# A nanobody against a bacterial rhodanese-related sulfurtransferase

The target is a bacterial rhodanese-related sulfurtransferase, or possibly one domain of it. The site spans helix, strand and loop, with many charged side chains and a few hydrophobic ones.

Target sequence: MLRERIKQMDLDFFAAGGPKIGLDAFLELWKKGEAILLDVRFEEEVELFKVGFGINIPLYKLPENLERLPKDKLIVTFCPEKVRATLAYSYLVSEGFENVKVLSASPSDIIAKVKPGFIKKLKEEKE

Starting nanobody: QVQLVESGGGLVQAGGSLRLSCTASGRTSDIYSMAWFRQAPGKERDRVSAIRWSDGSTWYHDSVKGRFTISRDNAKNTVYLQMNSLKPEDTAVYYCAALAYTGEYGGVLLYYWGQGTQVTVSS

Predicted starting complex, target first:
Amino acid sequence: MLRERIKQMDLDFFAAGGPKIGLDAFLELWKKGEAILLDVRFEEEVELFKVGFGINIPLYKLPENLERLPKDKLIVTFCPEKVRATLAYSYLVSEGFENVKVLSASPSDIIAKVKPGFIKKLKEEKE
Amino acid sequence: QVQLVESGGGLVQAGGSLRLSCTASGRTSDIYSMAWFRQAPGKERDRVSAIRWSDGSTWYHDSVKGRFTISRDNAKNTVYLQMNSLKPEDTAVYYCAALAYTGEYGGVLLYYWGQGTQVTVSS
Repeated sequence: MLRERIKQMDLDFFAAGGPKIGLDAFLELWKKGEAILLDVRFEEEVELFKVGFGINIPLYKLPENLERLPKDKLIVTFCPEKVRATLAYSYLVSEGFENVKVLSASPSDIIAKVKPGFIKKLKEEKE
Repeated sequence: QVQLVESGGGLVQAGGSLRLSCTASGRTSDIYSMAWFRQAPGKERDRVSAIRWSDGSTWYHDSVKGRFTISRDNAKNTVYLQMNSLKPEDTAVYYCAALAYTGEYGGVLLYYWGQGTQVTVSS
């Protein structure tokens, strides 16, 4: 699973964006119910700043909590500096998740996007 | 982009067998894998079995291992699920799904879904 995924990671793969997904693309899929955010930060970090858009499972707890992840959606892994999110990506691929990406946005990018205009449009699209 | 048509569902007694089939059409060259999902009343949709399109490697949920077999016919863009030794807890709507490239979002894979077919296993 991971072995076969790595063999596909050639120049064309990375030129097309590789294992990453941008914030706008993620939000579009999330609104459609086709993607969720997997926040792999520690619970203590989430206590100070909650991101939303999905579920929080700290990286070290991920092996015992895979059943909490939907199997029919894109899983987009997140942490502030991508290291933990990339490890989570690789681990999920090794466990048979075929549809995983790493969010290429920082916490500040998310904050800048999620403001009243965005919330209003989100409410209008749900009605 | 990818259209899926399932068939083969129905009512069967416990211990019986059914064979589901699913034919893909449209942009079938974009397919990465095909899968069967099922959803029982009041439960979330869960993956039952999958087959990678490139090399035929298979995956099975533990609850169906040894009883269900996924296979493919590449010439017909068709995937099959042979379900043997059926149990009442296998009762669900079964969905064919294709995990395929969208051509958008930098190489993102998305699921395309069939309409679902009911499988009912009576005790």

Residues are numbered sequentially along each chain, not by an antibody scheme. All structures and binding outcomes here come from computation, and none has been measured.

At the start, the nanobody's CDR3 lies across target residues I21, A25, E28, L29 and E34, and its backbone hydrogen-bonds to target N99. Its framework meets target K71 and D72, while several of its side chains converge on target E98. Every mutation is in the nanobody, and each step is compared with the best design so far.

## 1. L99→R

L99 in CDR3 rests against target E98 and N99. With arginine there, the design is predicted to bind far worse, and the mutation is dropped. No reliable pose emerges. A positive charge might seem a natural partner for E98, but the position probably needs leucine's compact, nonpolar shape.

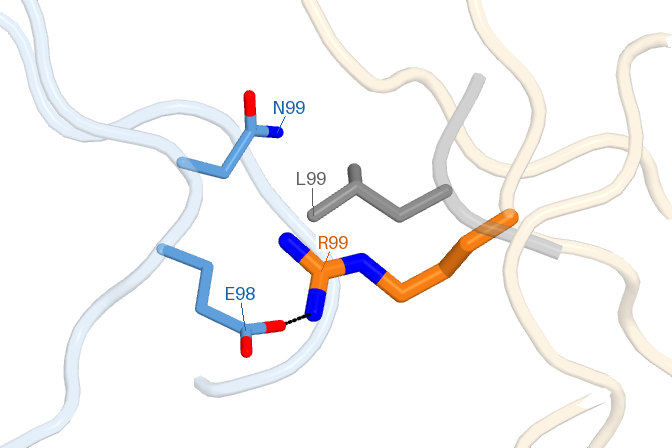
L99→R beside target E98 and N99, with the old side chain in gray, the new one in orange and target residues in blue. The close-ups each come from a single predicted structure, whose polar contacts are dashed; a bond that most other predictions lack is treated as absent in the text.

## 2. R52→Y/L110→E

R52 in CDR2 only grazes target M1, E4 and E98, while L110 in CDR3 packs against target L29 and E34. The pair comes out far behind in the prediction and is discarded. The variant has no dependable pose. Glutamate at 110 would trade a hydrophobic contact for a negative charge near target E34, a plausible cost, though the tyrosine may also contribute.

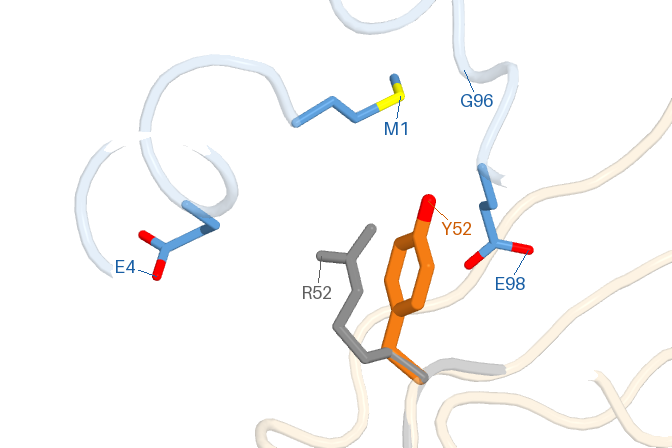
R52→Y laid onto the earlier pose, near target M1, E4, G96 and E98.

## 3. Y111→M

Y111 in CDR3 lies against target D72. The calculation strongly disfavors methionine, so tyrosine stays. The complex can no longer be placed with confidence. A flexible chain may be a poor substitute for a flat ring that covers the target loop and perhaps braces CDR3.

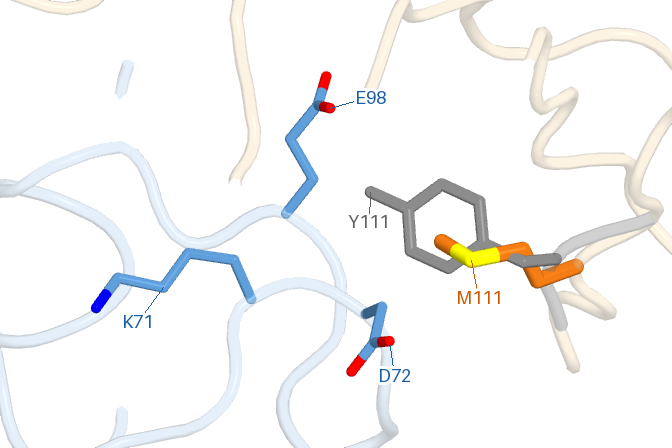
Y111→M overlaid on the earlier pose, with target K71, D72 and E98.

## 4. Y32→H/Y105→S

Y32 in CDR1 touches target E98. Y105 in CDR3 covers target A25, E28 and L29 and hydrogen-bonds to E28. This variant is predicted to bind much worse and is set aside. Its pose is uncertain. Serine is probably too small to cover that helical surface, but its effect cannot be separated from the histidine's.

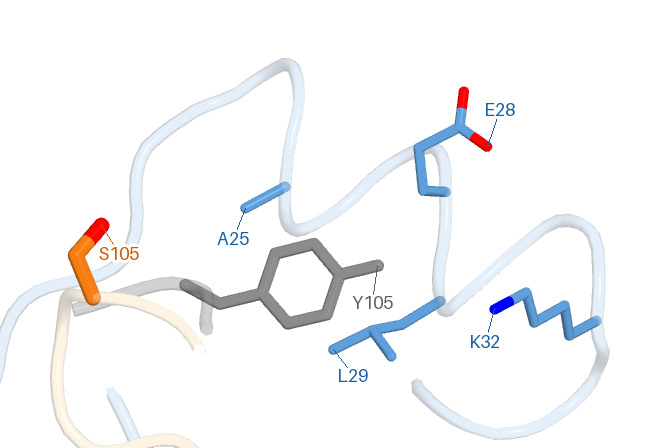
Y105→S with target A25, E28, L29 and K32.

## 5. A50→F

A50 in CDR2 scarcely reaches target E98. Phenylalanine comes out ahead in the prediction, and this becomes the best design so far. The ring packs against target M1 and E98, although nanobody Y105 loses touch with target L29. The gain likely comes from filling space that alanine leaves open, with methionine offering a good nonpolar partner.

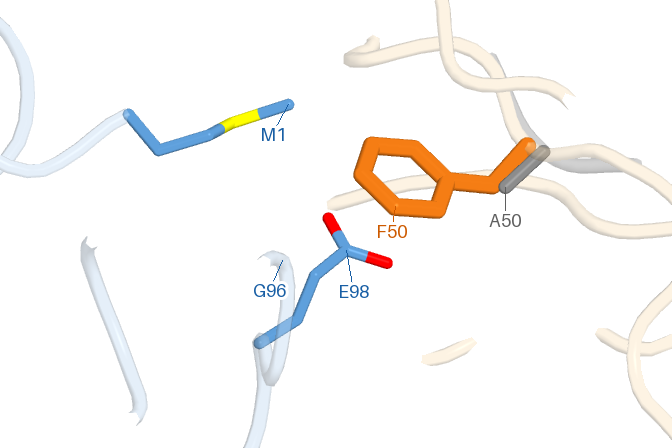
A50→F with target M1, G96 and E98.

## 6. R52→P

In the design carrying F50, R52 of CDR2 forms a salt bridge with target E98. Proline is predicted to bind better and is carried forward. It makes only glancing contact with E98. Elsewhere, nanobody Y32 now packs against target Q8 and Y105 regains target L29, while framework R47 loses its contact with target K71.

The contacts do not clearly explain the gain. Proline may stiffen CDR2 or let its neighbors settle, and the salt bridge appears dispensable.

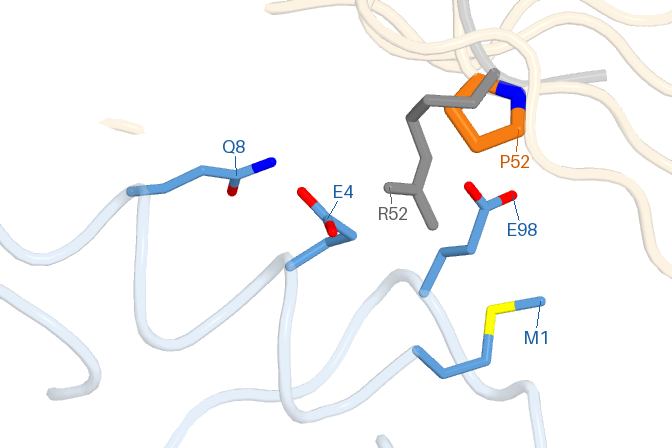
R52→P near target M1, E4, Q8 and E98.

## 7. S33→K

S33 in CDR1 hydrogen-bonds to target E98. Lysine falls far behind in the prediction and is not kept. The nanobody adopts a different pose, in which K33 has no stable contact with the target. A short hydroxyl side chain seems to suit this spot, where a long one may not fit despite its complementary charge.

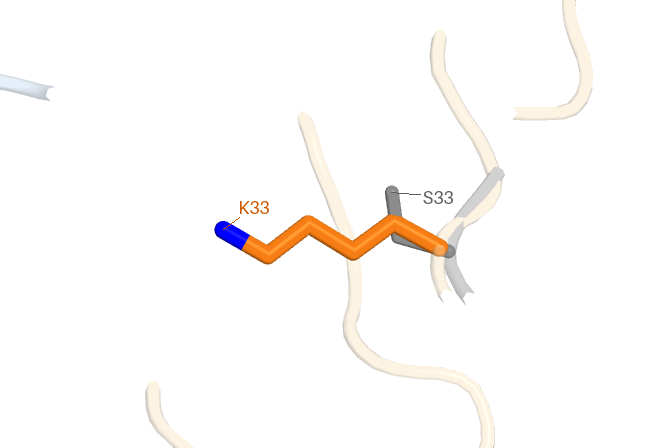
S33→K, with the old binder laid onto the new pose and no target residue near enough to draw.

## 8. S33→Y/G107→Y

S33 supplies its hydrogen bond to target E98, and G107 in CDR3 just brushes target K101. The double mutation is heavily disfavored by the calculation, and both original residues stay.

Y33 packs against E98 without the hydrogen bond, which nanobody Y32 now makes. Y107 touches target A16 and forms a backbone hydrogen bond to K101, while nanobody F50 loses contact with target G96. These contacts offer no clear account of so large a setback. Crowding at 33 would agree with step 7, but losing glycine's flexibility could also matter.

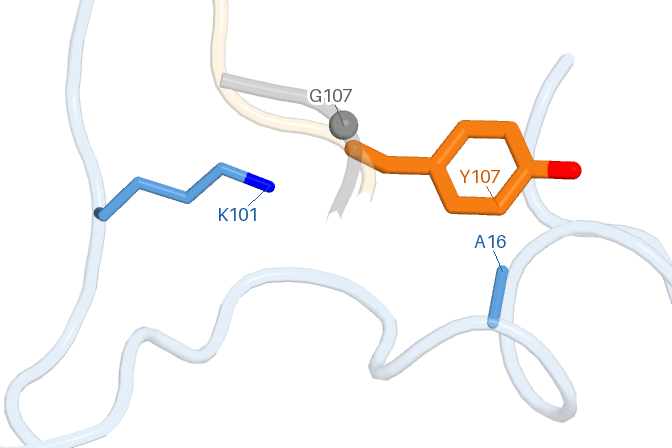
G107→Y with target A16 and K101.

## 9. L110→H/Y111→E

These CDR3 neighbors lie against different parts of the target, L110 against L29 and E34, and Y111 against D72. Predicted binding is far worse, and the pair is dropped. No trustworthy pose is found. Histidine makes a hydrophobic contact more polar, and glutamate would bring like charge toward D72, so either could be responsible.

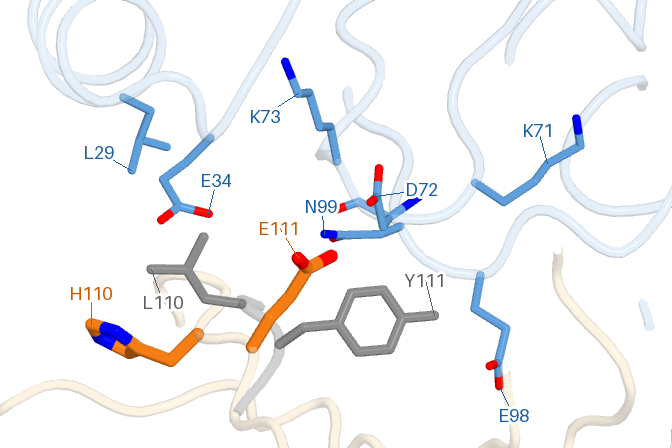
L110→H/Y111→E laid onto the earlier pose, with target residues including L29, E34, K71 and D72.

## 10. L99→W

L99 still packs against target E98 and N99. Tryptophan comes out far behind in the prediction, so leucine remains. The model yields no convincing pose. Together with step 1, this suggests that space is limited, since a larger side chain fares badly whether charged or aromatic.

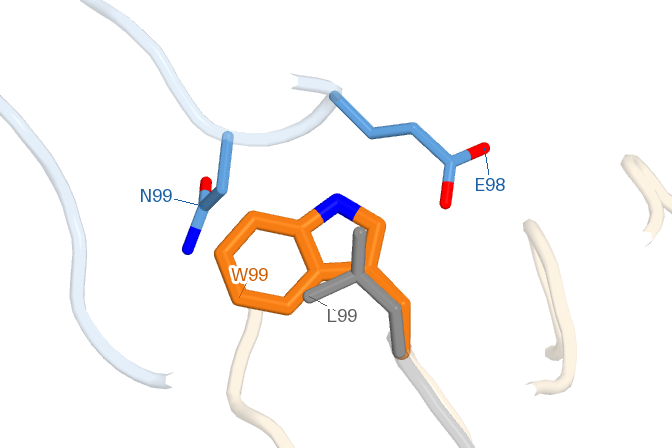
L99→W overlaid on the earlier pose, beside target E98 and N99.

## 11. Y105→F/G106→E

Y105 covers target A25, E28 and L29 and at this stage hydrogen-bonds to target E28 and K32. Its CDR3 neighbor G106 lightly touches target A16 and K101. The calculation favors the pair, which joins F50 and P52 in the best design so far.

F105 keeps the packing without the hydrogen bonds, and E106 rests against A16. Nanobody E104 gains a salt bridge with target K32 and R47 regains target K71, while Y32 loses a hydrogen bond to target R5. The ring at 105 seems to matter more than its hydroxyl, whose removal may free K32 to pair with E104. Neither mutation is tested alone, so the credit stays with the pair.

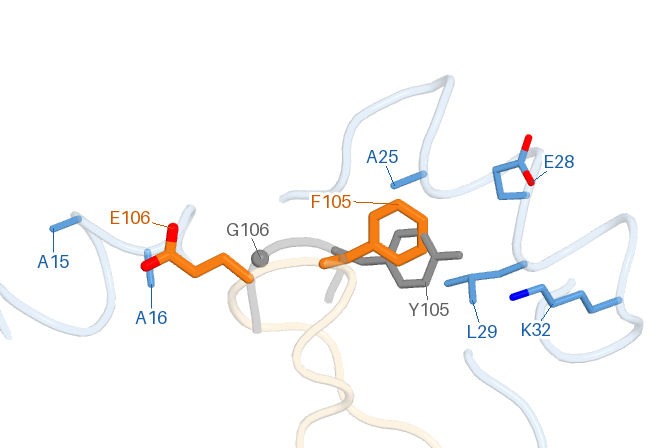
Y105→F/G106→E with target A15, A16, A25, E28, L29 and K32.

## 12. L110→R

L110 retains its contacts with target L29 and E34. Arginine is predicted to bind worse and is not adopted. R110 forms a salt bridge with E34, but loses the packing on L29 and sits close to the positive target K32. Nanobody Y32 also gains a hydrogen bond to target R5, and V108 a contact with target I21. The lost hydrophobic contact and the repulsion probably outweigh these additions.

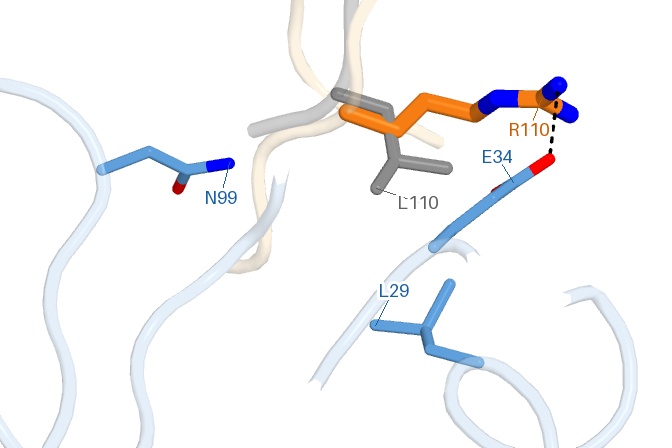
L110→R with target L29, E34 and N99.

## 13. F50→K

F50 now packs against target M1, G96 and E98. The calculation strongly disfavors lysine, and phenylalanine is retained. The pose changes, leaving K50 without a lasting target contact. Even beside E98, a positive charge seems unable to replace a broad nonpolar face.

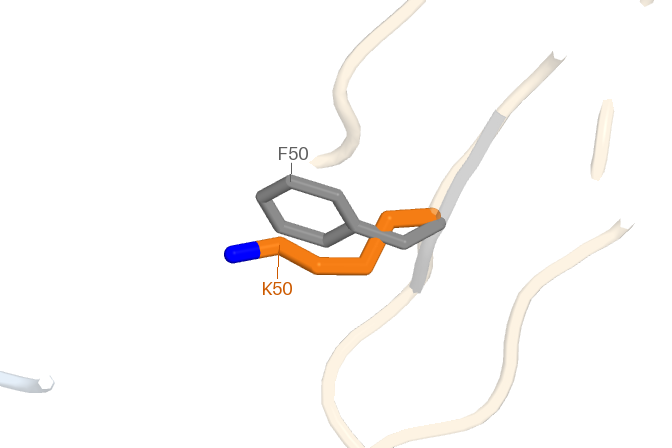
F50→K, with the old binder laid onto the new pose and no target residue within drawing range.

## 14. Y32→R/F50→Y

Y32 packs against target Q8 and hydrogen-bonds to it, while F50 covers target M1, G96 and E98. The variant is predicted to bind much worse and is discarded. The pose shifts: R32 lies against target D12, Y50 has no consistent target contact, and nanobody V108 picks up target I21. The added hydroxyl may fit poorly at 50, or arginine may draw CDR1 out of place; this step cannot distinguish the two.

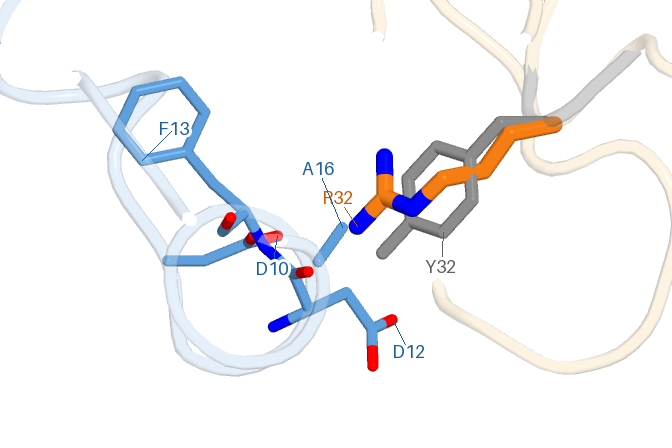
Y32→R, with the old binder laid onto the new pose, near target D10, D12, F13 and A16.

## 15. E104→K/L110→R

E104 in CDR3 forms a salt bridge with target K32, and L110 packs against target L29 and E34. The pair lands far behind in the prediction and is not kept. No reliable pose remains. The setback exceeds that of L110→R alone, suggesting a further cost from lysine, which would turn the attraction to K32 into repulsion.

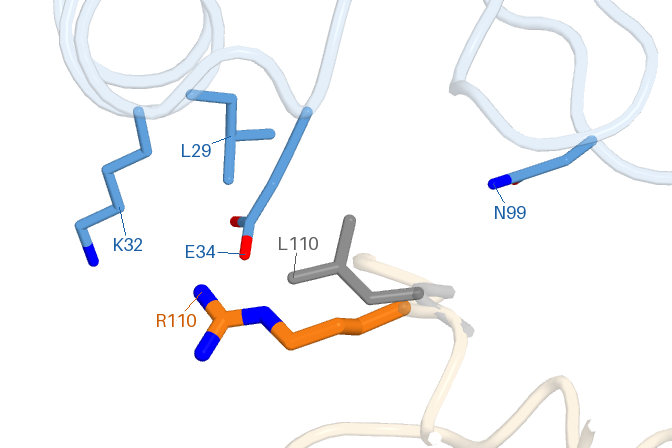
L110→R from this pair, laid onto the earlier pose with target L29, K32, E34 and N99.

## 16. L99→R

The mutation from step 1 is applied to the current design, where L99 again rests against target E98 and N99. It is predicted to bind far worse, and leucine stays. The pose is once more uncertain, so the changes made elsewhere do not appear to make room for arginine.

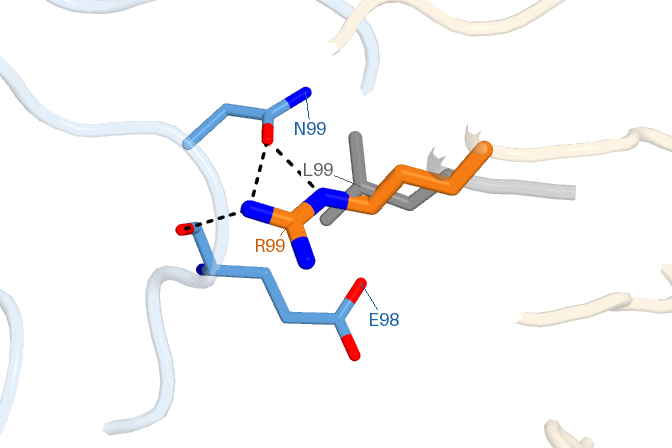
L99→R beside target E98 and N99.

## The resulting design

The best design overall comes from step 11 and carries A50→F/R52→P/Y105→F/G106→E. It is predicted to bind far better than the starting nanobody, and its interface is modelled with confidence.

Final sequence: QVQLVESGGGLVQAGGSLRLSCTASGRTSDIYSMAWFRQAPGKERDRVSFIPWSDGSTWYHDSVKGRFTISRDNAKNTVYLQMNSLKPEDTAVYYCAALAYTGEFEGVLLYYWGQGTQVTVSS

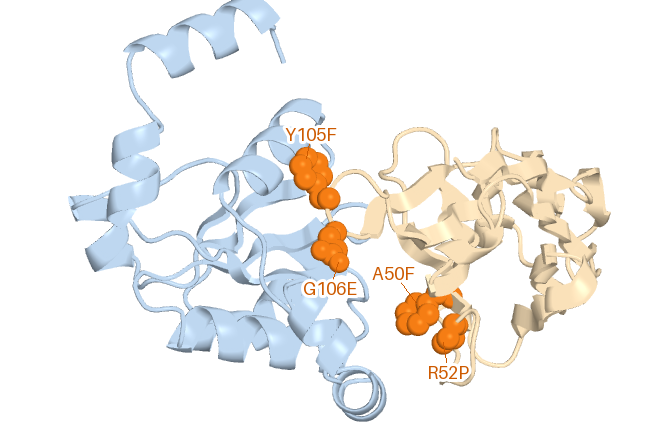
The final complex, with the target in pale blue, the nanobody in pale orange and the side chains that differ from the start as orange spheres.

## What this target wants from a binder

Around target E98, the predictions favor close fit over added positive charge: serine at nanobody position 33 for a hydrogen bond, leucine at 99, and phenylalanine at 50, which also covers target M1 and G96. Proline is preferred to arginine at 52.

Along target A25 to E34, they favor an aromatic ring at nanobody position 105, leucine at 110 against target L29, and glutamate at 104 opposite target K32. F105 and E106 are supported only as a pair.

At target K71 and D72, tyrosine is preferred at nanobody position 111, alongside framework F37, R45, R47 and W113, which are never varied. The final model also uses nanobody Y32 against target Q8, W59 against target M1, and backbone hydrogen bonds from G107 and L109 to target K101 and N99.

The predictions advise against larger side chains at nanobody positions 33 and 99, positive charge facing target K32, and trading a well-packed nonpolar side chain for a possible salt bridge.